Mutating a nanobody against an SHS2 domain-containing protein

The target is an SHS2 domain-containing protein from Candidatus Kryptonium thompsoni.

Target sequence: MPFKFNEDVAIADIAVEVWANTIEDLFKDSALAVSEVMVDTKTVEPRIEREIILNSDSIEMLLFDFLSEVVYFKDAERLLFSKFEVEIVDSNLRGKFWGEEIDREKHVLRIDVKAVTLYRFNVRNESGIWRAEFVLDI

Starting nanobody, numbered sequentially: QVQLVESGGGLVQPGGRLRLSCAASGFVSGINFMQWYRQSPGTERELVAAIMIRTGRADYGDSVKGRFTISRDNAKTTVYLEMNSLKPEDTATYYCSAYNRGKSYWGRGTQVTVSS

Structure prediction before any mutation:
Amino acid sequence: MPFKFNEDVAIADIAVEVWANTIEDLFKDSALAVSEVMVDTKTVEPRIEREIILNSDSIEMLLFDFLSEVVYFKDAERLLFSKFEVEIVDSNLRGKFWGEEIDREKHVLRIDVKAVTLYRFNVRNESGIWRAEFVLDI
Amino acid sequence: QVQLVESGGGLVQPGGRLRLSCAASGFVSGINFMQWYRQSPGTERELVAAIMIRTGRADYGDSVKGRFTISRDNAKTTVYLEMNSLKPEDTATYYCSAYNRGKSYWGRGTQVTVSS
């Protein structure tokens, strides 16, 4: 055969590690990291606001759902975000995202994120420092 | 409310194969991922495999990697677990789960027994 198909689907992954002094900052910085994979966020003006409400008893799944919203709005509404606010009380999250519609002439685009995955997804607090690890499917 | 129904379990000899199915029904449009877990008496539930419904990305527990394959049929929201080279250690009740924004749903399980 003059050609071969690779059984390894060439699914590129990006591993992200985030740390912060508060859980809300961990969420904000994690969302910004997801945006930074997709675009230079300095080129995205925080003009359009989206609000989300999430509930989960697991902080890990709360972060998973939160980051999945960044990807959802990019896919569903063609929005990229550069600013985030997060308030977490007990198991409830209220988040605000600011950004704008994708503009190929304005935005310095990088890599599209297809999904946030569960592979090696974790959130932990080590000696007062919050840490998250997650893998993005690109 | 999502309902999950597993099928395909049974008794098989070491080295054999089985194919499990998990059919999802109800409010399935928001399911993000589905998983297979297994549990033997006296042990904690072990993640076997996971599949992202939208993209088809699959991930596996170390003990089954290379022997088991998870796949999906998005038209019916059914996932499959193809189990090859089965070992007595694979004997367990296998549970299907689905996740939708903060909520997990579980099936009743199907028994897999690997014995001579």

All structures and binding changes here are computed predictions, not measurements.

Step 1 mutates the nanobody's Asn32 to Arg, Ala50 to Tyr and Ser104 to Thr. Only Asn32, in CDR1, has a steady contact beforehand, with target Phe64. Predicted binding is stronger, and this becomes the parent, the design that subsequent mutations build on. Arg32 keeps Phe64, reaches Ser68 and forms salt bridges with Asp65 and Glu69 on the same target helix. Tyr50 settles against target Leu118, while Thr104 makes no lasting contact. Both charge pairing and added hydrophobic contact could help, but their effects cannot be separated here.

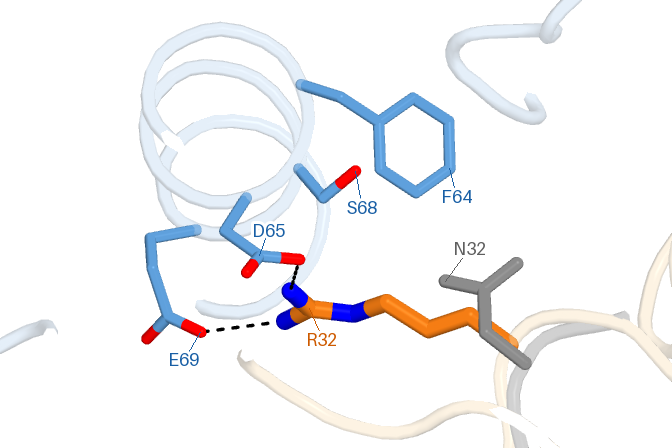
Asn32 to Arg, with the old side chain gray, the new one orange, and target Phe64, Asp65, Ser68 and Glu69 blue. Dashes in these pictures mark polar contacts in a single prediction; the description keeps to bonds found in a majority of the models.

Step 2 changes Phe33 to Trp in CDR1, where the phenyl ring rests against target Met61, Phe64 and Leu118. Predicted affinity is much lower, so Phe stays. The variant has no reliable placement on the target, but the larger indole may simply not fit this hydrophobic patch.

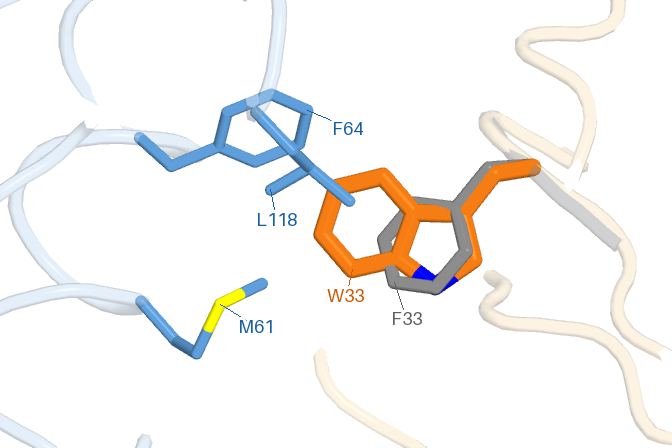
Phe33 to Trp, overlaid on the parent's pose, with target Met61, Phe64 and Leu118.

Step 3 takes Met52 to Leu in CDR2. The methionine lies against target Phe64 and Thr117. The modelled interaction gets much stronger, and Leu52 joins the parent. It only grazes target Phe64, Ala115, Val116 and Thr117, but Tyr50 gains a hydrogen bond to the Leu118 backbone, while a few other contacts come and go. Perhaps the shorter, branched side chain lets its neighbors seat better, although the contacts hardly explain so large a gain.

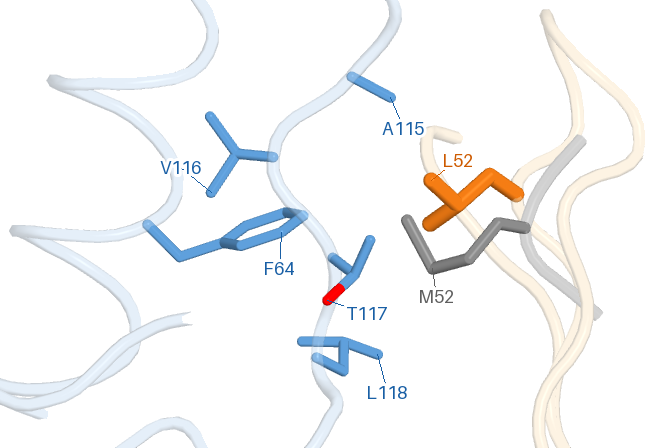
Met52 to Leu, with target Phe64 and Ala115 through Leu118.

Step 4 combines Arg32 to Tyr, Tyr50 to Ala and Ile53 to Met. Arg32 bridges to target Asp65 and Glu69, Tyr50 touches Leu118 and hydrogen bonds to the backbone of Leu118 and Tyr119, and Ile53 has no steady partner. The result is a far poorer predicted binder with an uncertain pose, and all three mutations are dropped. Removing both sets of polar contacts is a plausible cause, though no single mutation can be blamed.

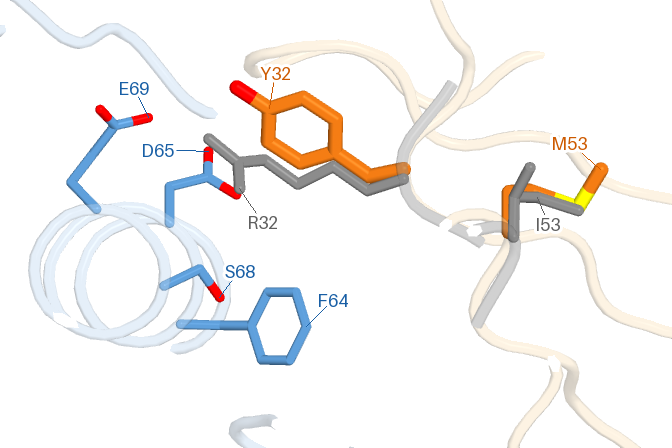
Arg32 to Tyr and Ile53 to Met, with target Phe64, Asp65, Ser68 and Glu69.

Step 5 mutates Arg32 to Phe alone, replacing the side chain that lies along target Phe64 and pairs with Asp65 and Glu69. Predicted binding is much weaker, and Arg is retained. No dependable complex emerges. A ring might suit Phe64, but it cannot balance two carboxylates, which suggests that the positive charge matters.

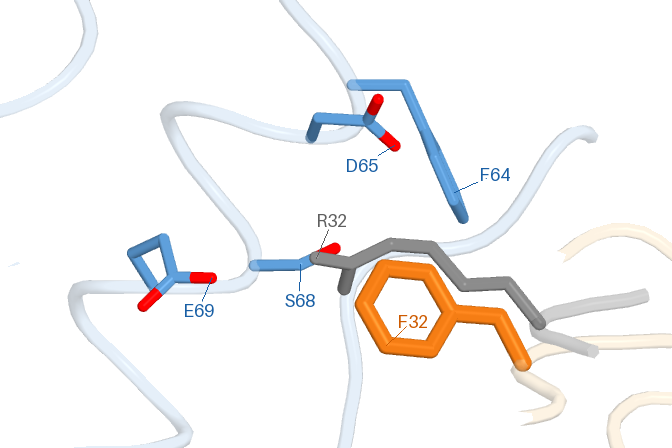
Arg32 to Phe, with target Phe64, Asp65, Ser68 and Glu69.

Step 6 changes Gly102 to Glu in CDR3, where the glycine just brushes target Asn55, Ser56 and Asp65. The parent stands, because predicted affinity is far lower. Glu102 makes a main-chain hydrogen bond with target Asp57 and Leu52 reaches Leu118, but Arg32 loses its close packing with Asp65. A carboxylate is probably unwelcome near those aspartates, and the loop may also need glycine's flexibility.

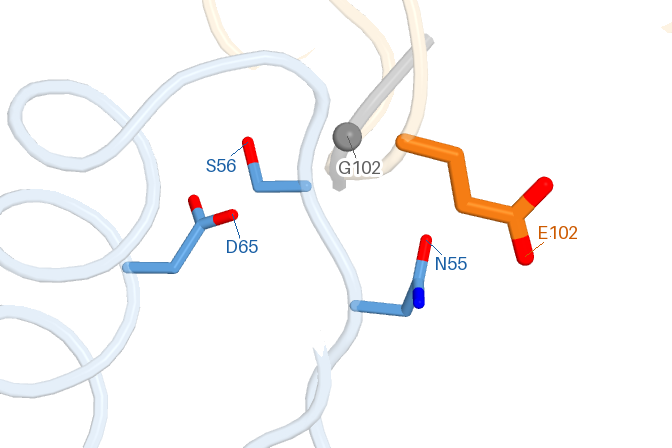
Gly102 to Glu, with target Asn55, Ser56 and Asp65.

Step 7 turns Asp59 to Ser in CDR2. In the current parent, the aspartate sits against Tyr119 in a target loop. The modelled interaction gets much weaker, leaving the pose unresolved and the parent unchanged. That one contact is a thin explanation. The carboxylate might also help organize the nanobody's own loop.

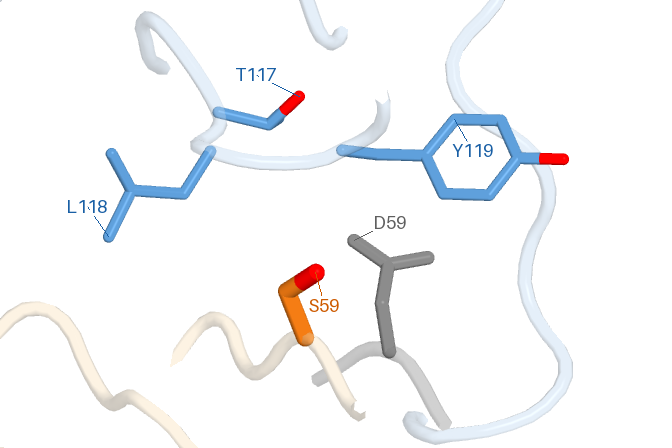
Asp59 to Ser, with target Thr117, Leu118 and Tyr119.

Step 8 tries Asp59 to Val, putting a branched hydrophobic group in place of that same neighbor of target Tyr119. It is a much poorer predicted binder, with no trustworthy pose, so Asp remains. Since neither a small polar nor a nonpolar residue substitutes, aspartate's charge or shape seems to matter.

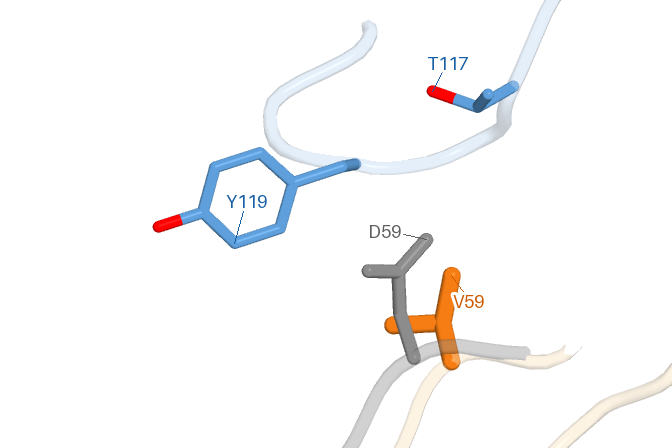
Asp59 to Val, with target Thr117 and Tyr119.

Step 9 mutates Tyr99 to Thr in CDR3. The tyrosine contacts target Met61 and Asp65 and hydrogen bonds to the latter. Predicted binding is far weaker, and the mutation is discarded. The binding mode becomes uncertain. Threonine has a hydroxyl too, but is probably too short to deliver it to Asp65 or to cover Met61.

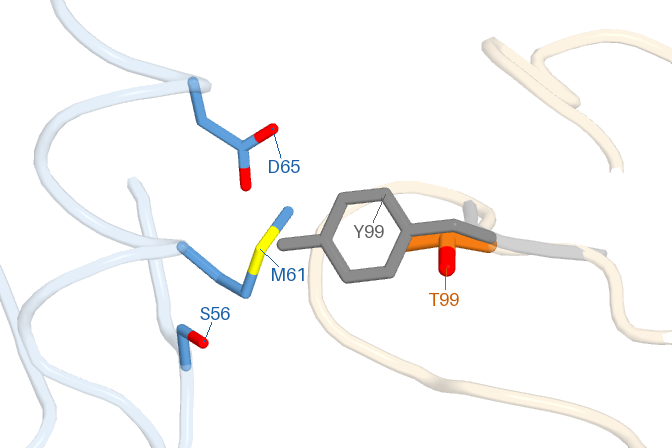
Tyr99 to Thr, superimposed on the parent's pose, with target Ser56, Met61 and Asp65.

Step 10 changes Arg54 to Gly in CDR2, removing a side chain from the residue that forms a salt bridge with target Asp75 and a hydrogen bond to the Lys114 backbone. Predicted affinity is much lower, so Arg54 is kept. Glycine makes no steady contact, and nearby Arg57 loses its packing against target Asp137. The arginine likely acts as an anchor, tying a target helix and strand to the nanobody.

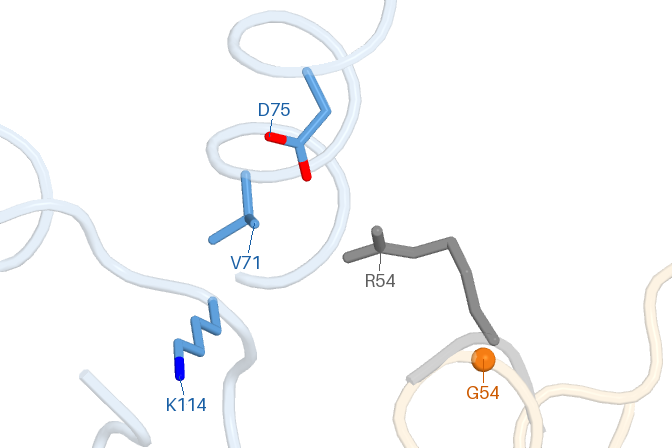
Arg54 to Gly, with target Val71, Asp75 and Lys114.

Step 11 takes Met34 to Glu, at a CDR1 position with no steady target contact. The modelled interaction gets stronger, making this the new parent. Glu34 does not engage the target either, although Leu52 now rests on target Leu118. An indirect shift in the loops is possible, but the contacts do not establish a cause.

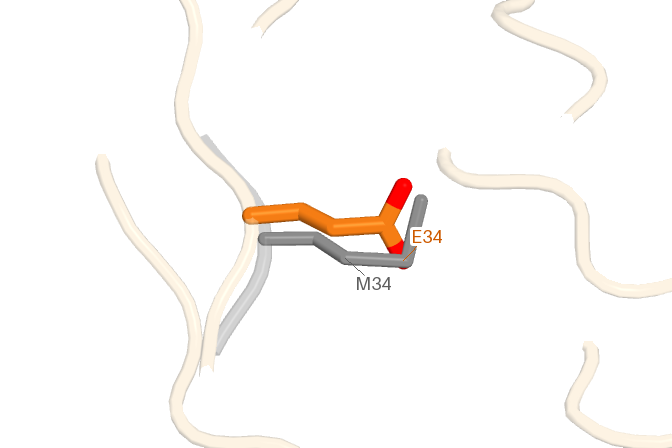
Met34 to Glu, with no target residue close enough to draw.

Step 12 combines Tyr50 to Phe, Leu52 to Tyr and Gly102 to Tyr. Tyr50 hydrogen bonds to the backbone of target Leu118 and Tyr119, Leu52 touches Leu118, and Gly102 now shares a main-chain hydrogen bond with target Asp57. Predicted binding is much weaker, and none of the three is adopted. Without a reliable pose, either the missing hydroxyl or crowding from two added rings could be responsible.

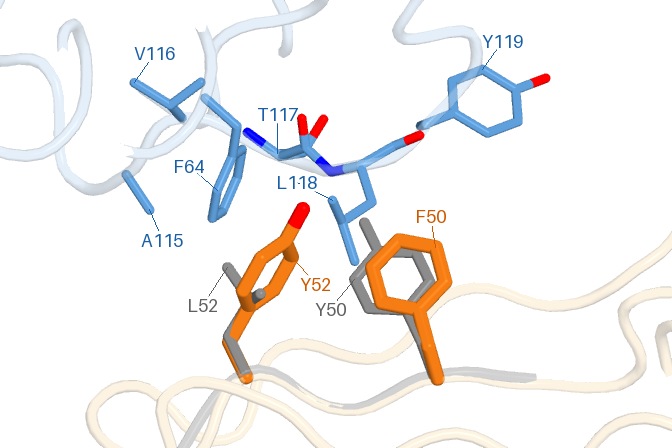
Leu52 to Tyr and Tyr50 to Phe, overlaid on the parent's pose, with target Phe64 and Ala115 through Tyr119.

Step 13 mutates Arg57 to Tyr in CDR2. This arginine lies against target Thr117 and forms salt bridges with Asp13 and Asp137, both on strands. The variant is a far poorer predicted binder and is set aside. Its position on the target is unclear, but a neutral ring presumably cannot replace a cation shared between two aspartates.

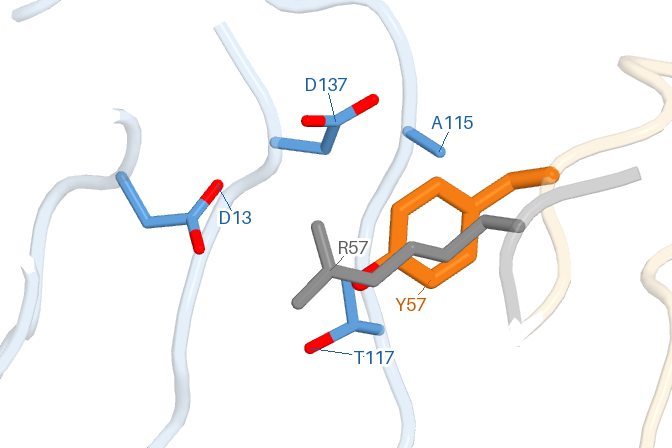
Arg57 to Tyr, with target Asp13, Ala115, Thr117 and Asp137.

Step 14 makes Tyr50 to Ala by itself, at the residue that covers target Leu118 and bonds to the backbone there and at Tyr119. Predicted affinity is lower, and Tyr stays. Alanine only skims Leu118, the hydrogen bonds disappear, and Arg57 loses its packing against target Asp137. The loss is milder than in step 4, suggesting that the other mutations contributed there, though the parents differ.

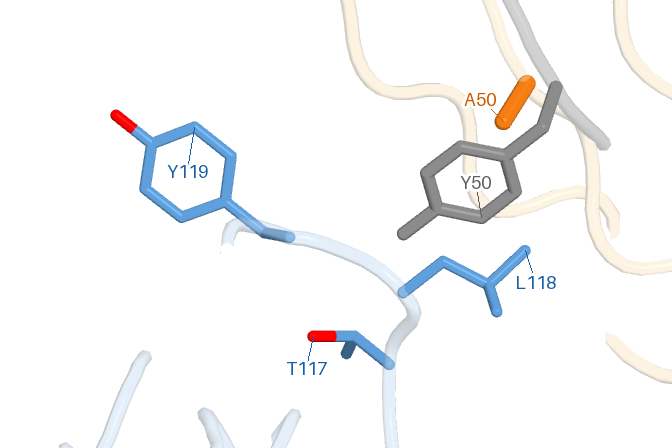
Tyr50 to Ala, with target Thr117, Leu118 and Tyr119.

Step 15 changes Tyr50 to His, swapping the ring that engages target Leu118 and Tyr119 for a smaller one. The modelled interaction gets weaker, so the parent is unchanged. Histidine still lies against Leu118 but makes neither backbone hydrogen bond. Together with alanine, this points to the reach of tyrosine's hydroxyl as the useful feature.

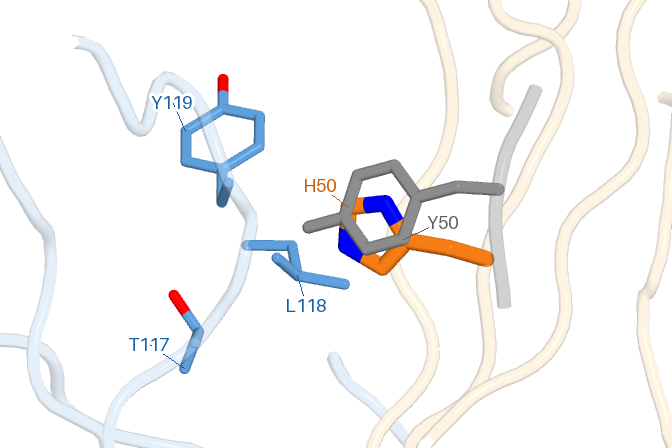
Tyr50 to His, with target Thr117, Leu118 and Tyr119.

Step 16 mutates Tyr99 to Met. In this parent, the tyrosine contacts target Met61 and Asp65 and hydrogen bonds to Ser56 and Asp65. Predicted binding is much weaker, with no well-defined complex, and Tyr is retained. Threonine offers a hydroxyl without length and methionine length without a hydroxyl, so the position probably needs both, and perhaps the rigid ring as well.

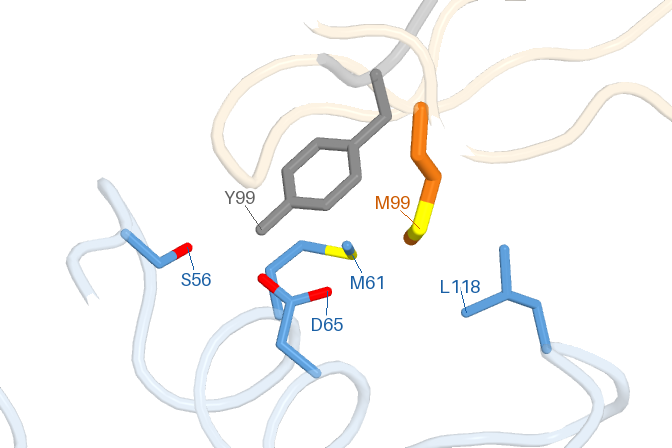
Tyr99 to Met, with target Ser56, Met61, Asp65 and Leu118.

The best design comes from step 11 and carries Asn32 to Arg, Met34 to Glu, Ala50 to Tyr, Met52 to Leu and Ser104 to Thr. It is a much better predicted binder than the start, with a confidently modelled interface.

Final sequence: QVQLVESGGGLVQPGGRLRLSCAASGFVSGIRFEQWYRQSPGTERELVAYILIRTGRADYGDSVKGRFTISRDNAKTTVYLEMNSLKPEDTATYYCSAYNRGKTYWGRGTQVTVSS

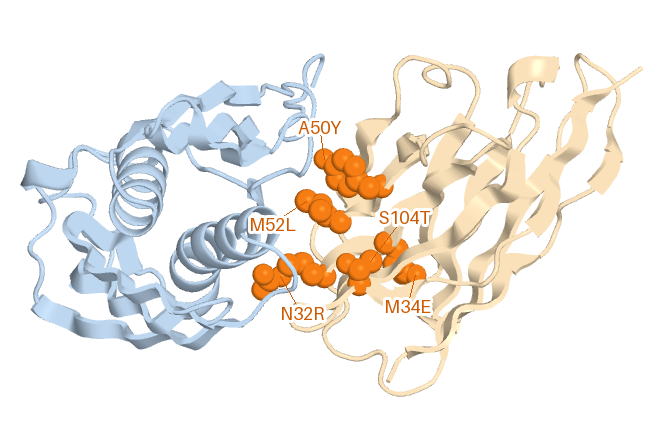
The final complex, with the target pale blue, the nanobody pale orange and the mutated side chains as orange spheres.

For this target, the predictions favor positive charge at its acidic sites: nanobody Arg32 for Asp65 and Glu69, Arg54 for Asp75, and Arg57 for Asp13 and Asp137. The target's hydrophobic patch of Met61, Phe64 and Leu118 is best served by Phe33 and a compact Leu52. Nanobody positions 50 and 99 favor tyrosine, whose ring supplies packing while its hydroxyl can reach the target's Leu118 and Tyr119 backbone or its Ser56 and Asp65. Nanobody Asp59, Gly102 and Glu34 are also preferred, for less certain reasons. The predictions argue against neutralizing the three arginines, enlarging Phe33, replacing either tyrosine with something smaller, or putting an acid at position 102.